# Exploring a minibinder's interface with an ArsR-type domain

The target is an HTH arsR-type domain-containing protein from Formimonas warabiya.

Target sequence: MFASLGNQTRLHVVEFLSRGPASVREIAEGVGIKQSITSQHLAVLQHAGITVCRREGQQHYYSLRGPRIVQILQLAEEFYELNRENLNHLWEGESE

Starting minibinder: HRTAEEAAAEFYRVAEEVVREAREEGDEETASNALFFGRLARRALEAPEGRKLEYFEALQVLMALMPYPEGYYRRLMRYVHEILRELRRR

Predicted complex (target, then binder):
């Protein structure tokens, strides 16, 4: 999914969370990155409305916002692929 | 209060600023992404009215998944949030 995107790490975070809620530590271990980097990715995802955060005790748990976000992710892939090809075509014409 | 179309115009303007700033720093990847997001926003505005919301939601997701410096991301995402808020009221 999204094989041509440049930031595969945030895609891995999203894929990991599709399996259920997880703490920053669990995400970092599952994706294979440092916790500080994981938190930075989660902040971007939360700001974009992809993930939500819930505090339980001393831990913050992240999950995908809901089942609708899976549908939006599928549409985003289609939107990217269809418009990526057209954009490349347009850029060739515009550079003239 | 701005319409979705007016917020998209601001998005375009800021995207052009991001392109210039990124190129001055030698960051061609960020410049290319900002140009791409601007063109996607145009295409989302051209969509049938009943499809615009989901296309801008898709743009929001793509911006979150594609790499570029966080400062540029926040400047652009602000307008996408405004566009989405306006479309959701319709």
């Amino acid at each position: 999914m999204f094989a041509s995107l440049g930031n595969q790490t945030r895609l891995h975070v999203v894929e990991f969370l599709s399996r259920g809620p997880a703490s920053v530590r669990e995400i970092a271990e599952g994706v294979g990155i440092k916790q500080s980097i994981t938190s930075q990715h989660l902040a971007v995802l939360q700001h974009a409305g992809i993930t939500v955060c819930r505090r339980e005790g001393q831990q913050h748990y992240y999950s995908l916002r809901g089942p609708r976000i899976v549908q939006i992710l599928q549409l985003a892939e289609e939107f990217y692929e269809l418009n990526r090809e057209n954009l490349n075509h347009l850029w060739e014409g515009e550079s003239e | 209060h701005r319409t979705a179309e007016e917020a998209a115009a601001e998005f375009y303007r800021v995207a052009e600023e991001v392109v210039r700033e990124a190129r001055e720093e030698g960051d061609e990847e960020t410049a290319s992404n900002a140009l791409f997001f601007g063109r996607l926003a145009r295409r989302a505005l051209e969509a049938p009215e009943g499809r615009k919301l989901e296309y801008f939601e898709a743009l929001q997701v793509l911006m979150a998944l594609m790499p570029y410096p966080e400062g540029y991301y926040r400047r652009l995402m602000r307008y996408v949030h405004e566009i989405l808020r306006e479309l959701r009221r319709r």

All structures here are computer models, and their effects on binding are predicted, not measured.

## Helices 2 and 3

Q: Leu40, in the binder's helix 2, touches the target's Phe79 and Asn83. How does Leu40→Phe stack up against the starting design, our current lead?

A: Behind it in predicted binding. The modelling finds no reliable placement for this variant, perhaps because a rigid ring is too bulky here.

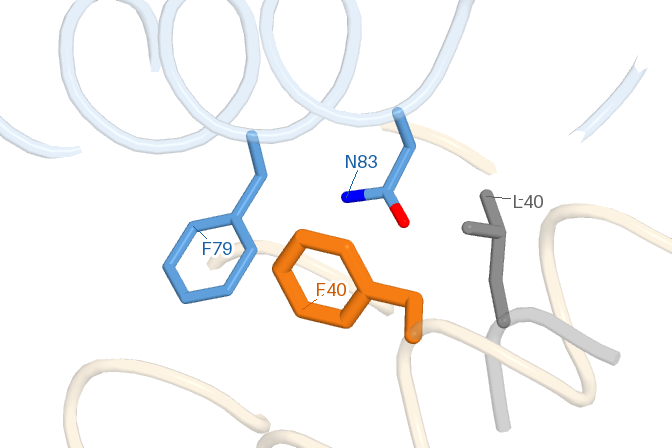
Leu40→Phe near Phe79 and Asn83, with the old side chain gray, the new one orange and target residues blue. The close-ups each come from a single predicted structure, whose polar contacts are dashed; the text follows the consensus of the predictions, so the two can differ.

Q: In helix 3, Ala64 hydrogen-bonds through its backbone to the target's Arg10. Is Ala64→Phe predicted to bind worse than the current lead?

A: Yes, far worse, with no trustworthy bound model. A backbone hydrogen bond needs a close approach, which a large ring could obstruct.

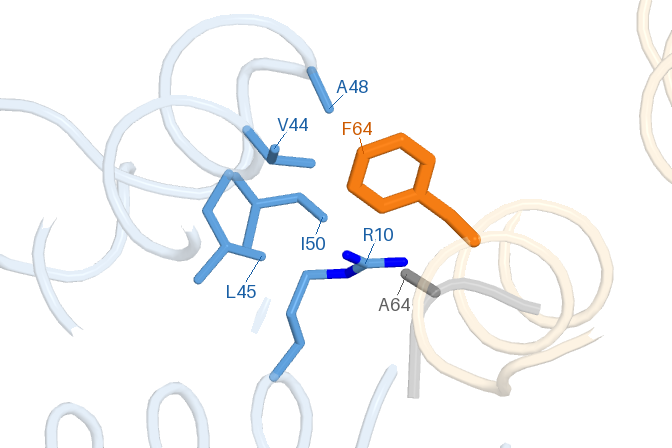
Ala64→Phe with the target's Arg10, Val44, Leu45, Ala48 and Ile50.

Q: The binder's Arg43 lies against the target's Phe79 and hydrogen-bonds to Asn83. Might Arg43→His be expected to bind more poorly?

A: Yes, poorer binding is expected. His43 keeps Phe79 but loses the hydrogen bond, and helix 3 contacts shift. Arginine's longer reach may suit this spot, though the cause is uncertain.

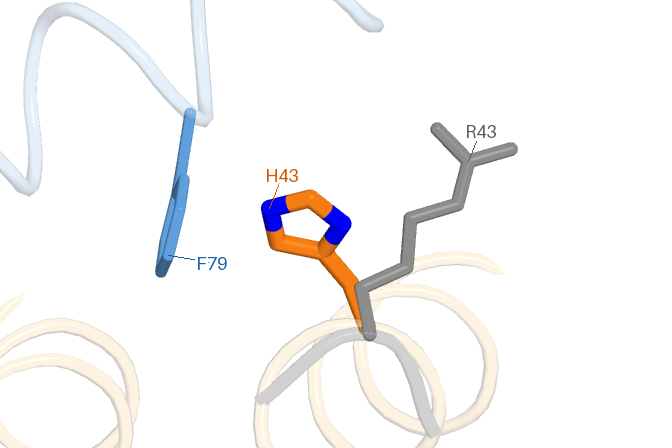
Arg43→His beside the target's Phe79, with the old binder laid onto the new pose.

Q: Leu62, in helix 3, meets the target's Ala76 and Tyr80. How should Leu62→Val rank in predicted binding?

A: Below the current lead. Val62 touches only Ala76, and new hydrogen bonds nearby do not compensate. Valine is probably too short for this space.

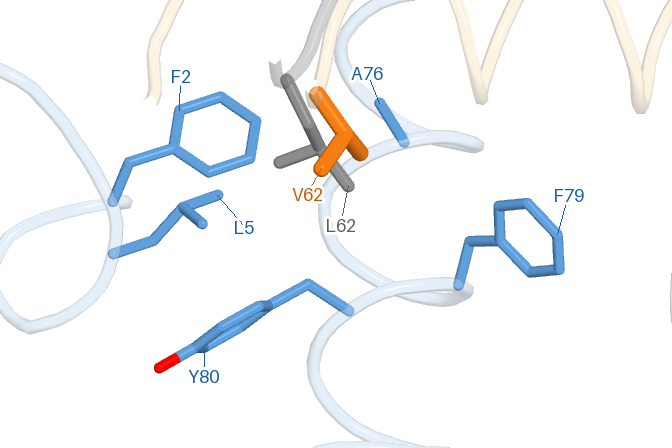
Leu62→Val among the target's Phe2, Leu5, Ala76, Phe79 and Tyr80.

Q: Back at the target's Phe79 and Asn83, how does Leu40→Met alter predicted recognition?

A: It is essentially unchanged, so leucine stays. Met40 keeps Phe79 but leaves Asn83, as does Arg43's hydrogen bond. A flexible chain can apparently settle where a ring could not.

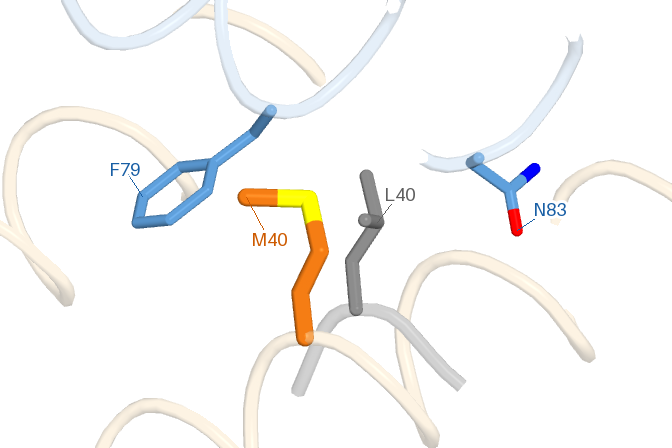
Leu40→Met beside the target's Phe79 and Asn83.

Q: Is the binder improved by Leu62→Met, replacing the leucine against the target's Ala76 and Tyr80?

A: It appears not; predicted binding worsens and the docking becomes uncertain. Methionine is similarly greasy, so leucine's branched shape may be what counts.

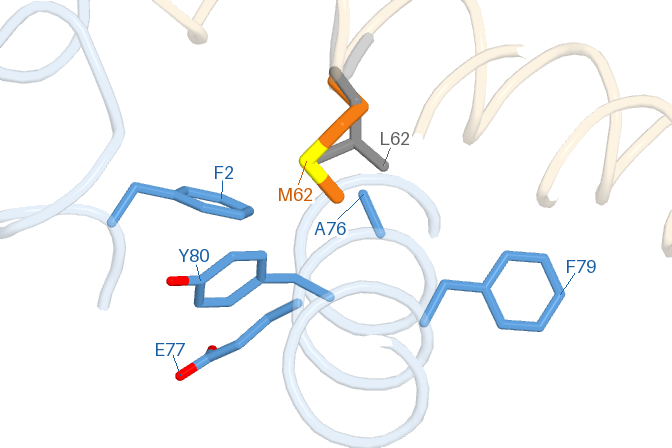
Leu62→Met with the target's Phe2, Ala76, Glu77, Phe79 and Tyr80.

## The loop, helix 4 and the Phe79 face

Q: Met66, in the loop after helix 3, rests on the target's Leu5 and Tyr80. How does Met66→Ile stack up?

A: Roughly level with the current lead in predicted binding, and it is not kept. Ile66 touches the same residues, suggesting that this patch accepts different hydrophobic shapes.

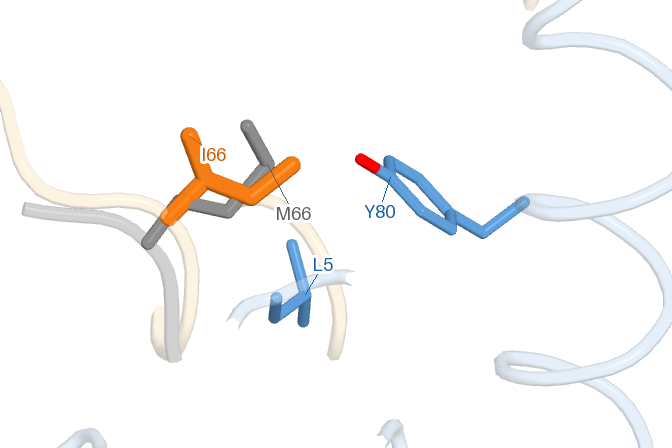
Met66→Ile against the target's Leu5 and Tyr80.

Q: Is Leu40→Ala, which trims the side chain facing the target's Phe79 and Asn83, predicted to bind worse?

A: Yes, it is worse. Ala40 still touches Phe79, but the binder's Phe36 loses Leu87 and its Leu65 loses Phe2. A lone methyl group probably fills too little space.

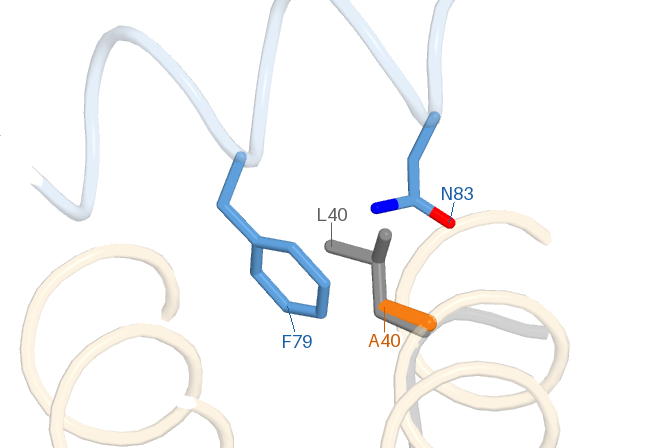
Leu40→Ala near the target's Phe79 and Asn83.

Q: Tyr73, in helix 4, leans on the target's His47. Might Tyr73→Phe be expected to bind more poorly?

A: Yes, weaker binding is expected. Phe73 makes no consistent contact with the target. Only a hydroxyl has been removed, so that polar group may help hold the ring beside the histidine.

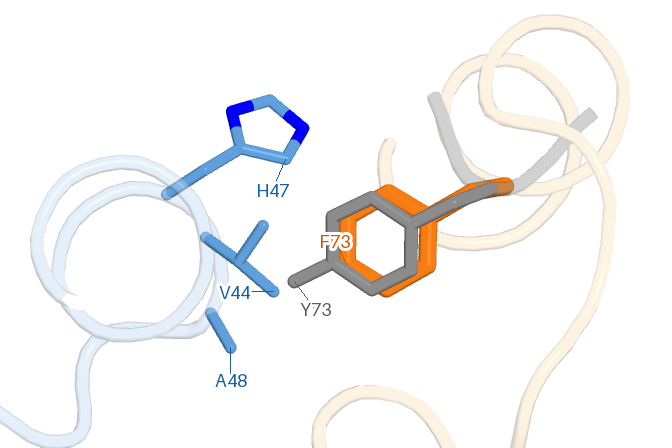
Tyr73→Phe near the target's Val44, His47 and Ala48.

Q: How should Met66→Gly, at the loop's contact with the target's Leu5 and Tyr80, be ranked?

A: Below the current lead in predicted binding, with no dependable model of the complex. Glycine likely removes the hydrophobic cover that methionine and isoleucine provide, and may loosen the loop.

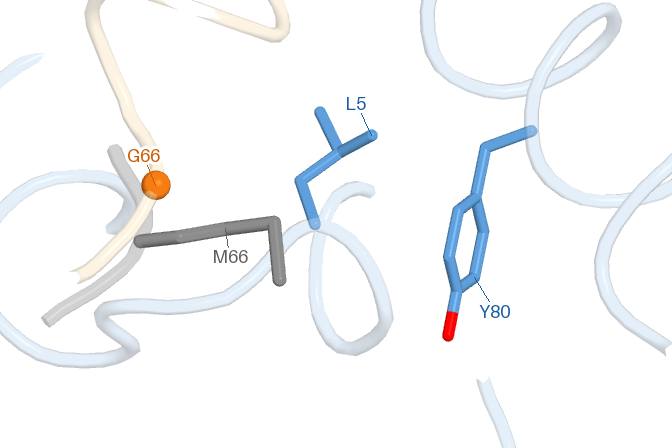
Met66→Gly beside the target's Leu5 and Tyr80.

Q: How does Leu40→Tyr, again facing the target's Phe79 and Asn83, alter predicted recognition?

A: Recognition worsens sharply, and no convincing binding arrangement emerges. Together with the phenylalanine result, this suggests there is too little room for an aromatic ring.

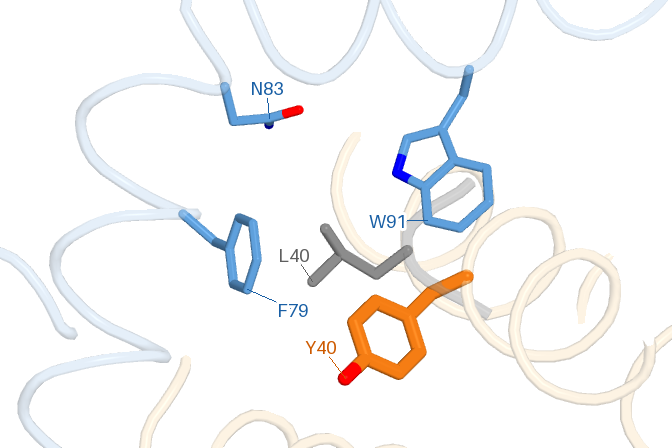
Leu40→Tyr with the target's Phe79, Asn83 and Trp91.

Q: Phe36, in helix 2, nestles against the target's Tyr80, Asn83 and Leu87. Is the binder improved by Phe36→Trp?

A: It appears not; predicted binding is far worse and the placement is unreliable. Tryptophan's double ring may overfill a site that suits phenylalanine.

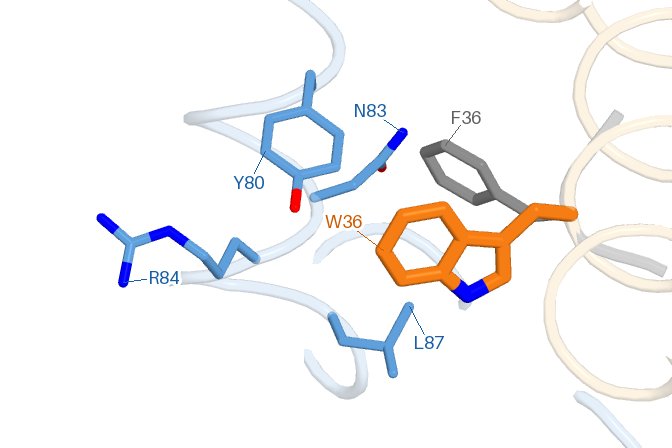
Phe36→Trp among the target's Tyr80, Asn83, Arg84 and Leu87.

## Along the target's helix from Arg68 to Asn83

Q: The binder's Glu57 forms a salt bridge with the target's Arg68 and touches Ile72. How does Glu57→Phe stack up?

A: Behind the current lead in predicted binding, without a well-defined complex. Phenylalanine cannot pair with arginine's positive charge as glutamate does, a plausible reason for the drop.

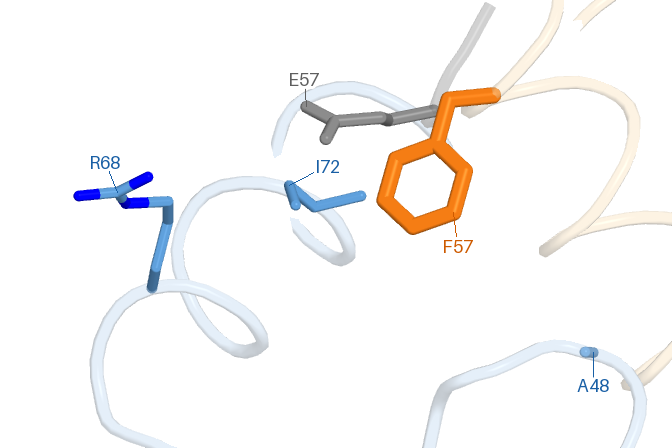
Glu57→Phe near the target's Ala48, Arg68 and Ile72.

Q: Is Leu62→Phe, at the contact with the target's Ala76 and Tyr80, predicted to bind worse?

A: Yes, much worse, and the model is too uncertain to read contacts from. With valine and methionine also behind, this site seems particular about both size and shape.

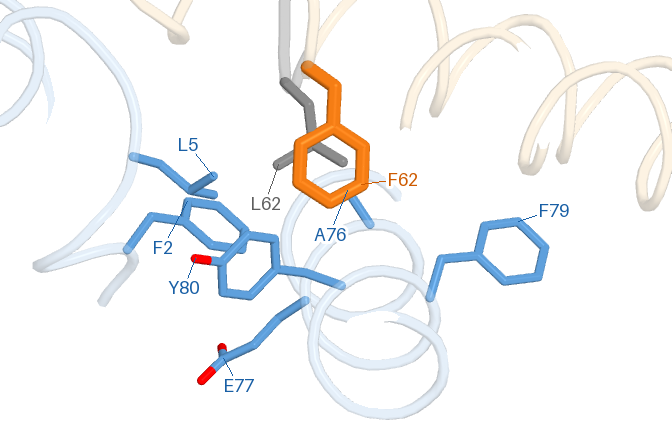
Leu62→Phe among the target's Phe2, Leu5, Ala76, Phe79 and Tyr80.

Q: Might Leu40→Val, shortening the side chain that meets the target's Phe79 and Asn83, be expected to bind more poorly?

A: No; it should bind better, and it becomes the current lead. Val40 touches only Phe79, which the binder's Phe36 now reaches too. Valine may be small enough to let helix 2 settle while filling more space than alanine.

The contacts do not fully explain the gain, since Phe36 loses Leu87, Leu62 loses Tyr80 and Arg43 loses its hydrogen bond to Asn83. Those losses alone therefore seem insufficient to explain the earlier setbacks.

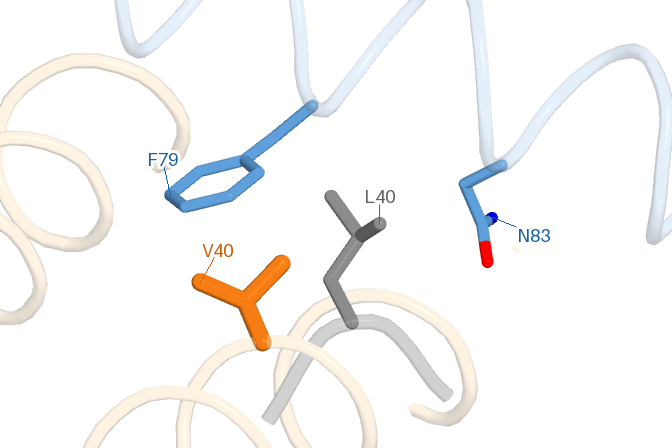
Leu40→Val beside the target's Phe79 and Asn83.

Q: Glu54, in helix 3, touches the target's Leu75. How should Glu54→Tyr rank against the current lead, which now carries Val40?

A: Below it in predicted binding, so glutamate stays. Tyr54 touches Gln71, Ile72 and Leu75 and hydrogen-bonds to Gln71's backbone. These added contacts leave the decline unexplained: a broader footprint need not be a better one.

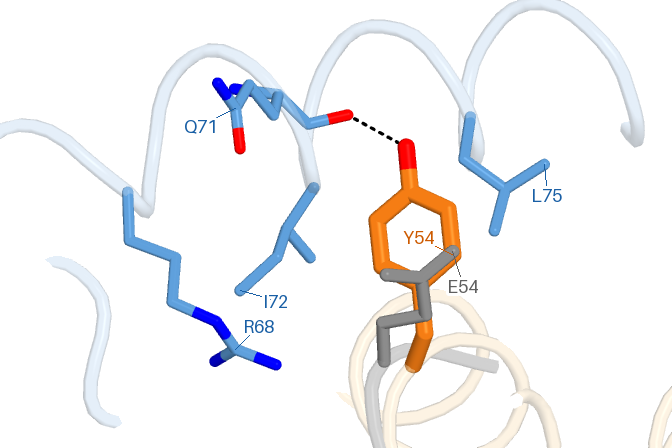
Glu54→Tyr with the target's Arg68, Gln71, Ile72 and Leu75.

Q: In the current lead, Ala58 of helix 3 faces the target's Leu75, Ala76 and Phe79. How does Ala58→Val alter predicted recognition?

A: Recognition improves greatly, and the mutation is kept. Val58 meets the same residues, while the binder's Val61 gains Ile72. Valine's extra methyl groups probably fill a hydrophobic hollow that alanine left partly empty.

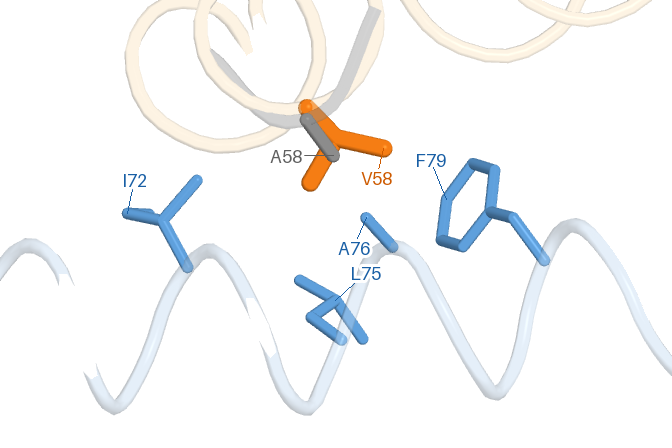
Ala58→Val against the target's Ile72, Leu75, Ala76 and Phe79.

## The whole interface

The best design overall is Leu40→Val + Ala58→Val. It is predicted to bind far better than the starting design, and its interface is modelled with confidence.

Final sequence: HRTAEEAAAEFYRVAEEVVREAREEGDEETASNALFFGRVARRALEAPEGRKLEYFEVLQVLMALMPYPEGYYRRLMRYVHEILRELRRR

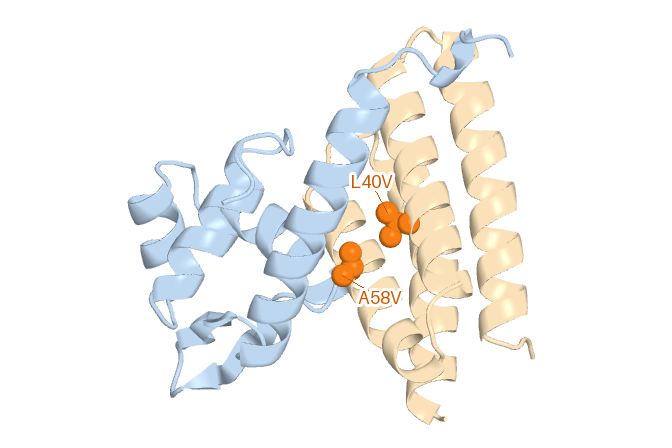
The final complex, with the target pale blue, the binder pale orange and the side chains of Val40 and Val58 as orange spheres.

The predictions favor a closely fitted hydrophobic surface against the target's helix running from Ile72 through Phe79 to Leu87. On the binder, that means compact valines at 40 and 58 beside Phe79, leucine at 62 over Ala76, and phenylalanine at 36 against Phe79, Tyr80, Asn83 and Leu87. Val61 also contributes contacts, though it was never varied. Position 66 does equally well with methionine or isoleucine over the target's Leu5 and Tyr80.

Around this core, the predictions favor keeping the binder's Glu57 opposite Arg68, Arg43 on Phe79, Glu54 by Leu75 and a small Ala64 by Arg10. They also favor Tyr73, which hydrogen-bonds to the target's His47 in the final model.

The main thing to avoid is aromatic bulk: new or larger rings at binder positions 36, 40, 54, 57, 62 and 64 all lower predicted binding. So does trimming too far, as with alanine at 40, valine at 62 or glycine at 66.